# Side-chain substitutions in a nanobody against a DUF7768 protein

The target was a DUF7768 domain-containing protein from Gammaproteobacteria.

Target sequence: MQTKLIYVAGPYRGVTQEAIKLNIAVAKQVGKLVAQKGWMPVIPHLNTCEFELIAPELKDEFWLEGTMELMRRCWAVVLCPGWQNSSGTLAEIKEAKRLNLTVYETEHHVPKLEALWS

Starting nanobody, numbered sequentially along the chain: QVQLVESGGGLVQTGGSLRLSCAASGRTSSIPAMGWFRQAPGKEREFVSSIRWGGDNTFYANSVKGRFTISRDNAKNTVYLQMNSLKAEDTAVYYCAALVLTPGSSLITGHKSYWGQGTQVTVSS

A model of the two together, with the target as the first chain:
């Protein structure tokens, strides 16, 4: 059975470092749950975490366009709690709809990969 | 909501080629993926190939990589399976399948599978 990628979309930014850490932890949890169903999660919160510190010369647009491209190459999208209040996640949902990507509002809607075509 | 009609099956000698077609009709704007499965006598149905409708992501079972090519024609809502270098073990009923997004709200929350009736492919030596 071939690997299928699922993009984990959710809030990243927060007022405090503690809020950012919570957003990353939520994305990890969603990623874990879909991985347990056989999907390979693509979690931008983990992929580009702290790059603003080690590559500050690259602008936000570079990272935002890059993570959007990661989503475009995934088979589906799954949303983290709090997505309604994240402008970045709302932009990703708009692009996913344009590309006819399946968007699962919560991880419990994600089928086990082995049952995807049942 | 969605109907799938396969065509292009038949009898062919080992080493030959066939091209299968699957035409989708109905609510086709909500199909994120289509694919091909096959079932040989006495075996369970197995995945052959799939294609994401809104892009160019293609997937193949290891047993058909390099021999089969999946493609699509958006204008006709049709998916194709070009089968080259056919072998006896490719003999099966080939089924088209579609994943169809659940209708309703502006946010898509799932999908349902639809299946064609199948087309027979027989590879003789």
């Amino acid at each position: 059975m071939q690997t299928k990628l699922i993009y984990v979309a959710g809030p990243y930014r927060g007022v405090t470092q503690e809020a950012i850490k919570l957003n990353i932890a939520v994305a990890k949890q969603v990623g874990k749950l879909v991985a347990q169903k056989g999907w390979m999660p693509v979690i931008p919160h983990l992929n580009t975490c702290e790059f603003e510190l080690i590559a500050p010369e690259l602008k936000d647009e570079f990272w935002l366009e890059g993570t959007m491209e990661l989503m475009r190459r995934c088979w589906a999208v799954v949303l983290c709690p709090g997505w309604q209040n994240s402008s970045g996640t709302l932009a990703e949902i708009k692009e996913a709809k344009r590309l006819n990507l399946t968007v699962y509002e919560t991880e419990h809607h994600v089928p086990k990969l082995e049952a995807l075509w049942s | 909501q969605v109907q799938l009609v396969e065509s292009g099956g038949g009898l062919v000698q080992t080493g030959g080629s066939l091209r299968l077609s699957c035409a989708a009709s109905g609510r086709t704007s909500s199909i994120p993926a289509m694919g091909w499965f096959r079932q040989a006598p006495g075996k369970e149905r197995e995945f052959v190939s799939s294609i994401r409708w809104g892009g160019d992501n293609t997937f193949y079972a290891n047993s058909v990589k390099g021999r089969f090519t999946i493609s699509r024609d958006n204008a006709k809502n049709t998916v194709y399976l070009q089968m080259n270098s056919l072998k006896a073990e490719d003999t099966a009923v080939y089924y088209c399948a579609a994943l169809v997004l659940t209708p309703g709200s502006s946010l898509i929350t799932g999908h349902k599978s639809y299946w064609g009736q199948g087309t027979q492919v027989t590879v003789s030596s």

Every structure and binding outcome described here came from computational prediction, not from measurement.

## 1. Positions 29, 54 and 99

The first variant gave the binder threonine in place of Ser29 (CDR1), phenylalanine in place of Gly54 (CDR2) and aspartate in place of Leu99 (CDR3). Ser29 had no stable contact, Gly54 grazed target Leu99, and the binder's own Leu99 lay against target Trp75, Leu116 and Trp117.

Set against the parent, meaning the best design so far, its predicted binding was inferior. No reliable pose emerged. Burying a charge among hydrophobic residues is costly, making aspartate a plausible but unproven cause.

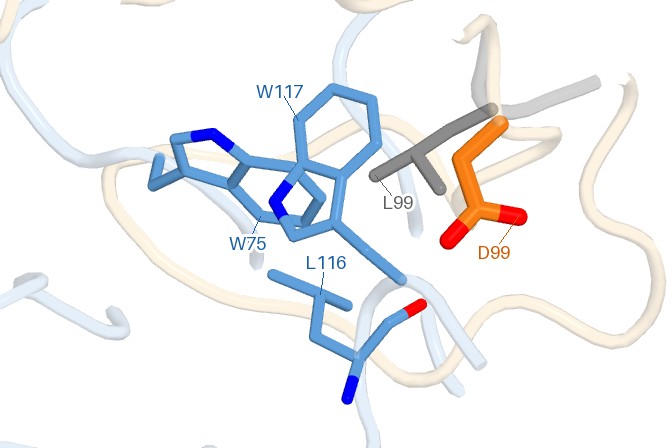
Aspartate in place of Leu99, overlaid on the parent's pose near target Trp75, Leu116 and Trp117, with the old side chain gray, the new one orange and target residues blue. Each close-up shows one of several predicted models, with close polar atoms joined by dashes; the text follows the consensus of the predictions, so the two can differ.

## 2. Positions 32, 35 and 109

This variant had isoleucine in place of Pro32, threonine in place of Gly35 and valine in place of Thr109. The originals only brushed the target: Pro32 at Asn100 and Thr102, Gly35 at Trp117, and Thr109 at Val103 through Glu105 and His109.

The prediction was a regression from the parent. The complex was too uncertain to interpret, and such light original contacts did not explain the loss.

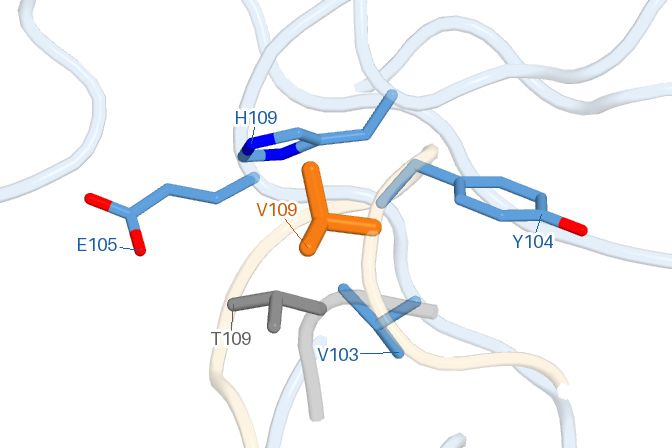
Valine in place of Thr109, overlaid on the parent's pose near target Val103, Tyr104, Glu105 and His109.

## 3. Positions 30 and 111

The binder received asparagine in place of Ser30 and arginine in place of His111. Ser30 skimmed target Asn100, while His111, in CDR3, rested on target Pro111 and hydrogen-bonded to target Tyr104 and the Leu116 backbone.

Predicted binding deteriorated, and the binder could not be placed reliably. A long arginine may have fitted poorly where the compact ring had sat, though neither substitution was tested alone.

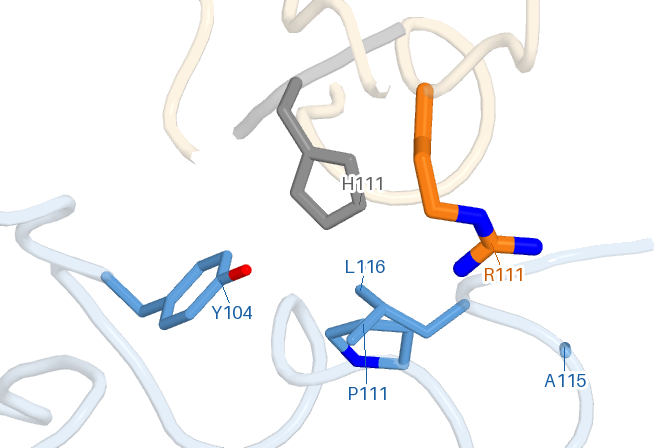
Arginine in place of His111, with target Tyr104, Pro111, Ala115 and Leu116.

## 4. Positions 52, 54 and 101

Here the binder had methionine in place of Arg52, leucine in place of Gly54 and alanine in place of Leu101. Arg52, in CDR2, touched target Leu101 and hydrogen-bonded to the target's Arg72 backbone. Gly54 grazed target Leu99, and binder Leu101 met target Thr102.

Against the parent, modelled binding was inferior, with no dependable pose. Methionine cannot donate arginine's hydrogen bond and alanine offers less surface than leucine, so either might have contributed.

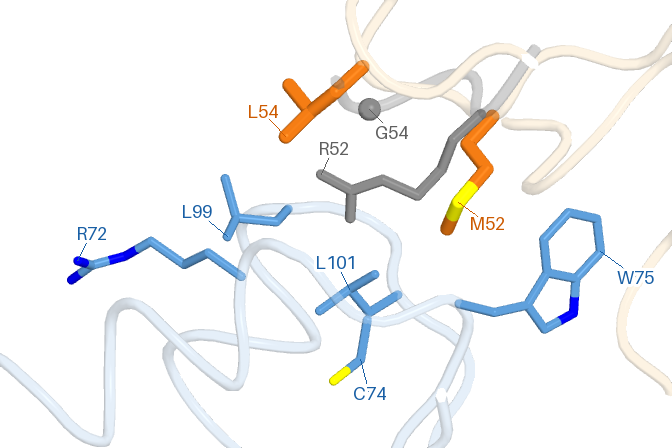
Methionine in place of Arg52 and leucine in place of Gly54, with target Arg72, Cys74, Trp75, Leu99 and Leu101.

## 5. Positions 32, 54 and 59

This variant combined glutamate in place of Pro32, isoleucine in place of Gly54 and tyrosine in place of Phe59. Pro32 lightly touched target Asn100 and Thr102, Gly54 grazed target Leu99, and Phe59, in CDR2, leaned on target Gln2 and Trp75.

The prediction was an improvement, and the variant became the parent. Glu32 hydrogen-bonded to both the side chain and backbone of target Thr102. Ile54 settled against target Leu99 and Asn100, and Tyr59 additionally reached target Lys4. Binder Arg52 switched its backbone partner from target Arg72 to Asn100. Added polar and hydrophobic contacts probably helped, but their shares could not be separated.

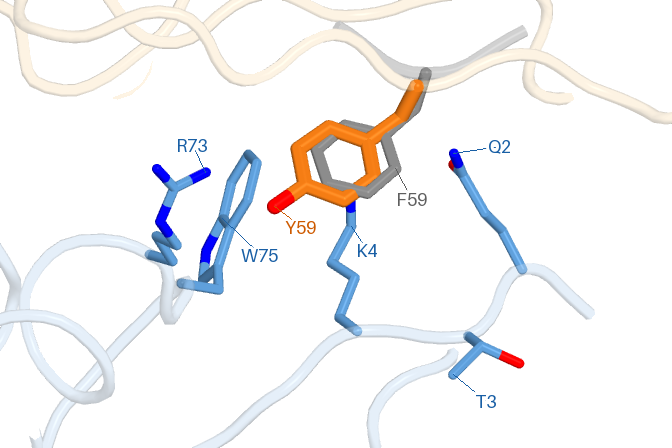
Tyrosine in place of Phe59, with target Gln2, Thr3, Lys4, Arg73 and Trp75.

## 6. Positions 32, 59 and 99

The binder took asparagine in place of Glu32, phenylalanine in place of Tyr59 and isoleucine in place of Leu99. Glu32 had bonded to target Thr102, Tyr59 had touched target Gln2, Lys4 and Trp75, and Leu99 had met target Trp75, Leu116 and Trp117.

Predicted binding persisted essentially unchanged, and the parent was kept. Asn32 bonded to the target's Asn100 backbone instead, Phe59 lost target Lys4, and Ile99 lost target Trp75. Binder Arg52 and His111 regained backbone bonds to target Arg72 and Leu116, respectively, perhaps compensating.

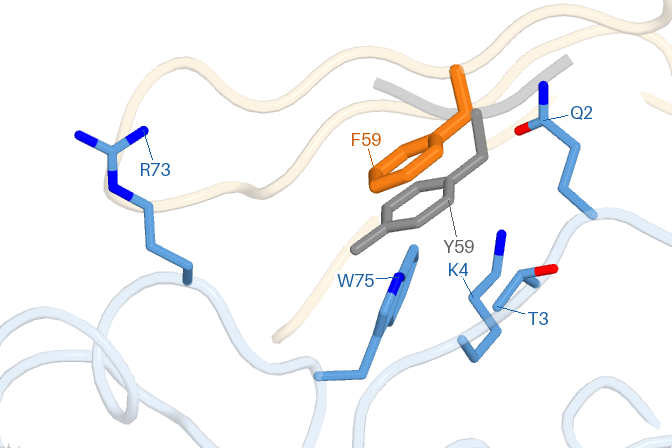
Phenylalanine in place of Tyr59, with target Gln2, Thr3, Lys4, Arg73 and Trp75.

## 7. Positions 31, 59 and 99

Next came serine in place of Ile31, phenylalanine in place of Tyr59 and methionine in place of Leu99. The backbone of binder Ile31 hydrogen-bonded to target Asn100, while binder Tyr59 and Leu99 shared target Trp75 among their contacts.

Computed binding was far inferior to the parent's, and no credible pose was found. Since variant 6 had tolerated Phe59, suspicion fell on the other two substitutions. Ile31 may have supported the shape of CDR1, or flexible methionine may have fitted the tryptophans poorly.

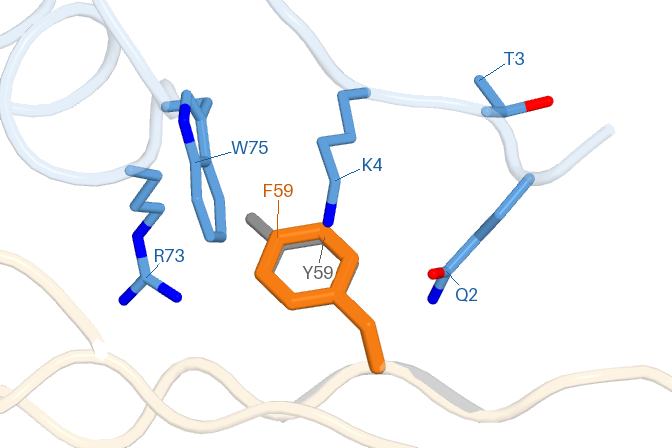
Phenylalanine in place of Tyr59, overlaid on the parent's pose near target Gln2, Thr3, Lys4, Arg73 and Trp75.

## 8. Position 107

The sole substitution was glycine in place of Leu107, a CDR3 residue lying against target Trp83.

The prediction showed no real change, so the parent stayed. Gly107 took over the backbone hydrogen bond to target Lys97 from binder Ser106, and binder His111 and Ser113 gained bonds to the target backbone. The leucine appeared dispensable, possibly because the loop adjusted.

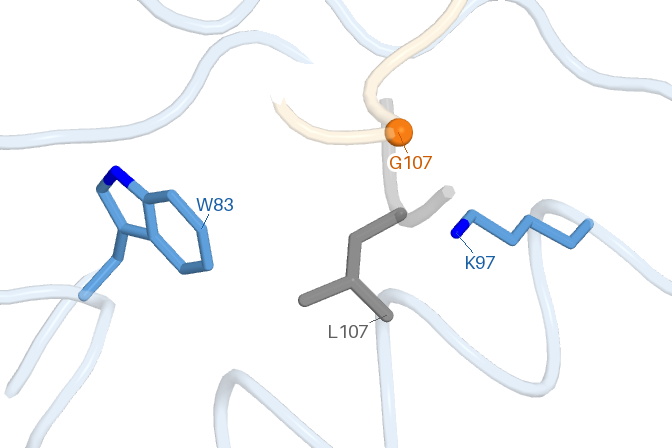
Glycine in place of Leu107, with target Trp83 and Lys97.

## 9. Positions 55 and 103

The binder had leucine in place of Gly55 (CDR2) and aspartate in place of Pro103 (CDR3). Neither original residue touched the target consistently.

Predicted binding improved, and both substitutions were carried forward. Leu55 joined binder Ile54 against target Leu99, while Asp103 made no lasting contact. Binder His111 and Ser113 gained hydrogen bonds to target Thr102 and the Trp117 backbone, respectively. Covering more of the target's leucine was the simplest explanation, although aspartate could have acted through loop shape.

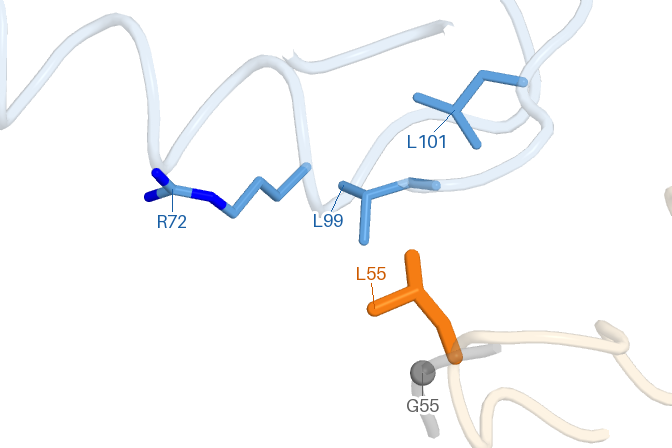
Leucine in place of Gly55, with target Arg72, Leu99 and Leu101.

## 10. Positions 106 and 107

This variant carried lysine in place of Ser106 and valine in place of Leu107. Ser106 bonded through its backbone to target Lys97, and Leu107 now rested on target Ile93.

Modelled binding was indistinguishable from that of the parent, which was retained. Lys106 kept the bond, as a backbone interaction allows, and Val107 touched target Trp83 and Ile93. Side-chain identity seemed to matter little here.

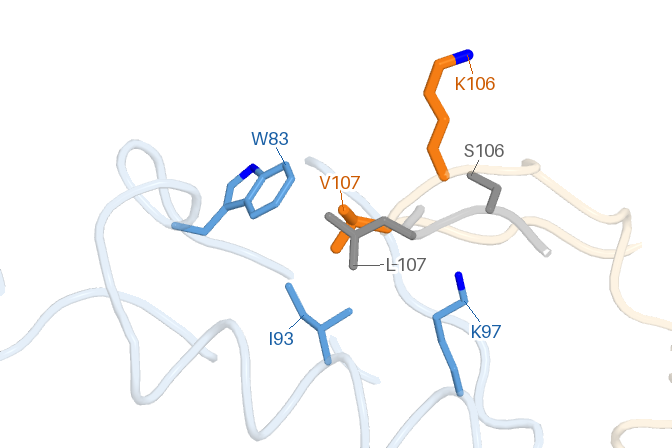
Valine in place of Leu107 and lysine in place of Ser106, with target Trp83, Ile93 and Lys97.

## 11. Positions 35 and 52

The binder received phenylalanine in place of both Gly35 and Arg52. Gly35 sat at the edge of target Trp117. Arg52 now lay along target Trp75 and hydrogen-bonded to the backbone of target Cys74 and Trp75.

The prediction was a large regression, without a trustworthy pose. A ring at position 35 may have crowded the target's tryptophan, and one at 52 could not supply the side-chain hydrogen bonds.

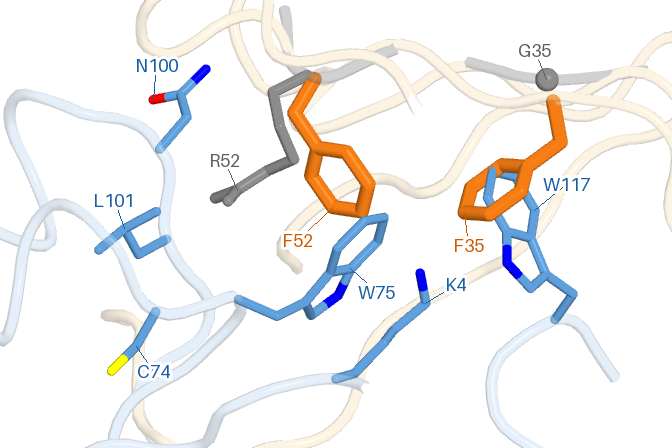
Phenylalanine in place of Arg52 and Gly35, overlaid on the parent's pose near target Lys4, Cys74, Trp75, Asn100, Leu101 and Trp117.

## 12. Position 52

The only substitution was lysine in place of Arg52, the binder residue bonded to the backbone of target Cys74 and Trp75.

Predicted binding improved, making this the parent. Lys52 kept the packing and backbone bond with target Trp75 but not the bond to Cys74, and binder Leu55 gained contact with target Arg72. The gain belonged to lysine, perhaps because its slimmer tip preserved a charged donor while letting CDR2 settle.

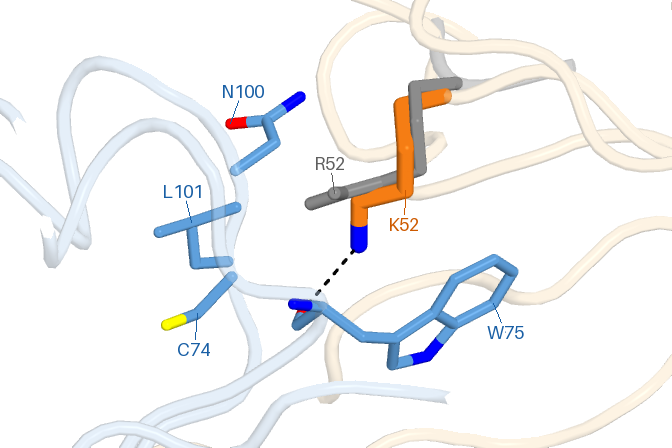
Lysine in place of Arg52, with target Cys74, Trp75, Asn100 and Leu101.

## 13. Position 106

This variant had glycine in place of Ser106, whose backbone bonded to target Lys97.

Its computed binding matched the parent's, and it was not adopted. Gly106 made the same bond, suggesting that the serine hydroxyl contributed little.

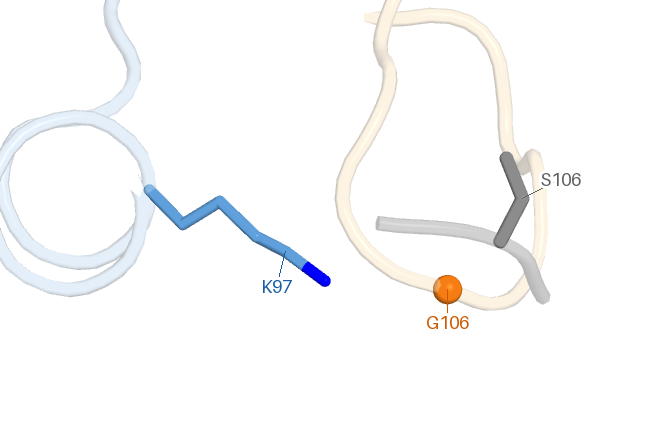
Glycine in place of Ser106, with target Lys97.

## 14. Positions 101 and 106

Valine in place of Leu101 accompanied glycine in place of Ser106. Binder Leu101 touched target Asn100 and Thr102, and Ser106 bonded to target Lys97.

The prediction again showed no appreciable change, leaving the parent in place. Val101 reached only target Asn100, and Gly106 had no steady partner. Both lost contacts were apparently expendable.

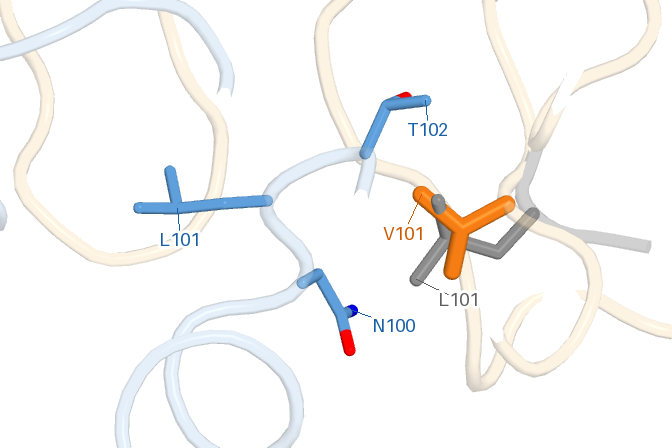
Valine in place of Leu101, with target Asn100, Leu101 and Thr102.

## 15. Positions 32 and 57

The binder took aspartate in place of Glu32 and glycine in place of Asn57. Glu32 lay against target Asn100 and Thr102, hydrogen-bonding to the latter. Asn57, in CDR2, brushed target Arg72 and Arg73.

Predicted binding deteriorated sharply. Asp32 kept the hydrogen bonds but lost the packing, and Gly57 made no stable contact. Shortening alone was a weak explanation, since variant 6 had tolerated the similarly sized asparagine at 32. A charge held at shorter reach, or a loosened CDR2, might have been responsible.

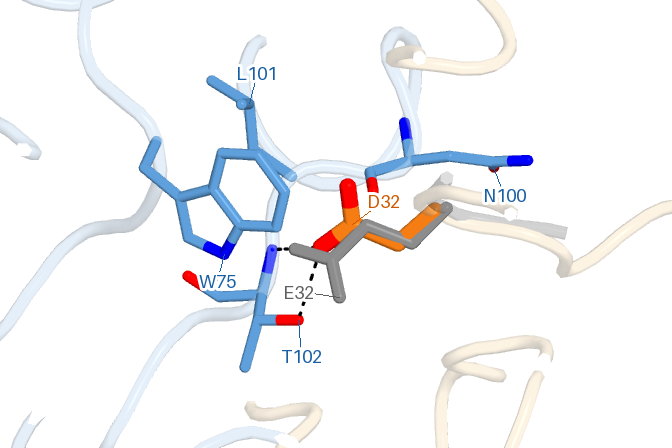
Aspartate in place of Glu32, with target Trp75, Asn100, Leu101 and Thr102.

## 16. Position 57

This variant had aspartate in place of Asn57, which made only glancing contact with target Arg72 and Arg73.

Modelled binding was indistinguishable from the parent's, so the substitution was dropped. Asp57 did form a salt bridge with target Arg73, but such pairs often barely repay the cost of shedding water, which may have applied here.

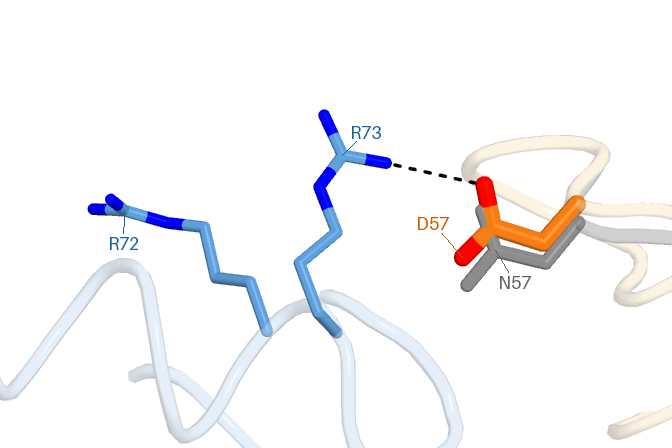
Aspartate in place of Asn57, with target Arg72 and Arg73.

## 17. Positions 52, 59 and 109

The binder had asparagine in place of Lys52, isoleucine in place of Tyr59 and valine in place of Thr109. Lys52 bonded to target Trp75, and Tyr59 covered target Gln2, Lys4 and Trp75. Thr109 now touched target Lys97 and hydrogen-bonded to the target's Val103 backbone.

The prediction was a large regression, and the pose was unresolved. The variant gave up a long donor, an aromatic ring and a hydroxyl together, and any of these losses could have mattered.

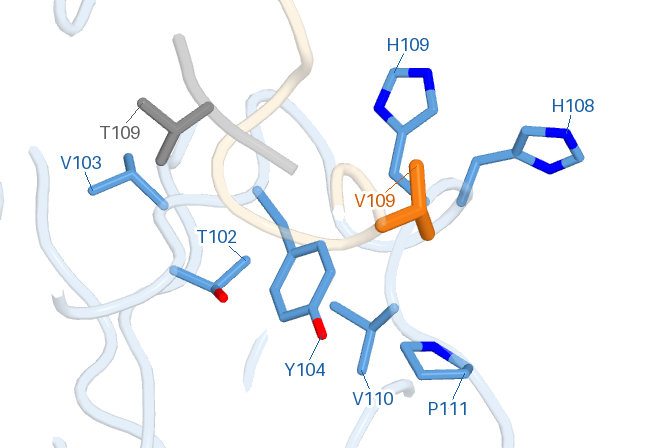
Valine in place of Thr109, overlaid on the parent's pose near target Thr102 through Tyr104 and His108 through Pro111.

## What the predictions favored

The best design was variant 12, which carried Glu32, Lys52, Ile54, Leu55, Tyr59 and Asp103. Its predicted binding was far better than the starting nanobody's, with a confidently modelled interface.

Final sequence: QVQLVESGGGLVQTGGSLRLSCAASGRTSSIEAMGWFRQAPGKEREFVSSIKWILDNTYYANSVKGRFTISRDNAKNTVYLQMNSLKAEDTAVYYCAALVLTDGSSLITGHKSYWGQGTQVTVSS

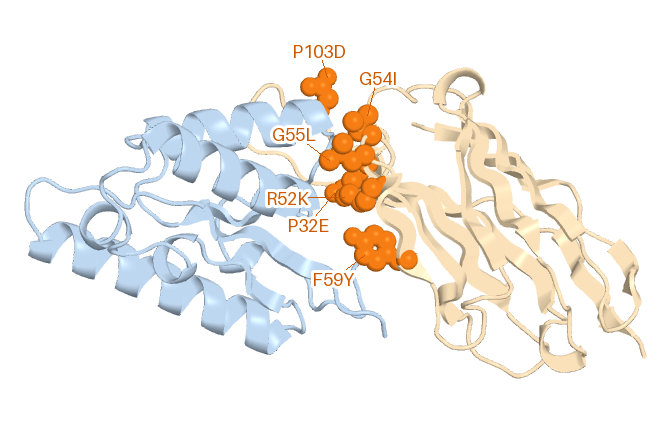
The final complex, with the target pale blue, the binder pale orange and side chains that differ from the start as orange spheres.

The modelled interface centred on two target tryptophans. Target Trp117 was met by binder Phe37, Ser50, Ala97, Leu99 and Trp115, and target Trp75 by binder Ala33, Lys52, Tyr59 and Leu99. Here the predictions favored leucine or isoleucine at binder position 99, an aromatic ring at 59 and a long, positively charged donor at 52, with lysine preferred over arginine.

Along target Leu99 through Val103, they favored branched hydrophobic residues at binder positions 54 and 55, and hydrogen-bonding partners such as Glu32 and Thr109. Binder positions 106 and 107 were permissive, and a salt bridge from 57 brought no predicted gain.

The predictions argued against aspartate or methionine at binder position 99, anything larger than glycine at 35, an uncharged residue at 52, and aspartate at 32 paired with glycine at 57. They also favored keeping binder Ile31, Thr109 and His111. All these cautions came from combined substitutions, so each remained an inference.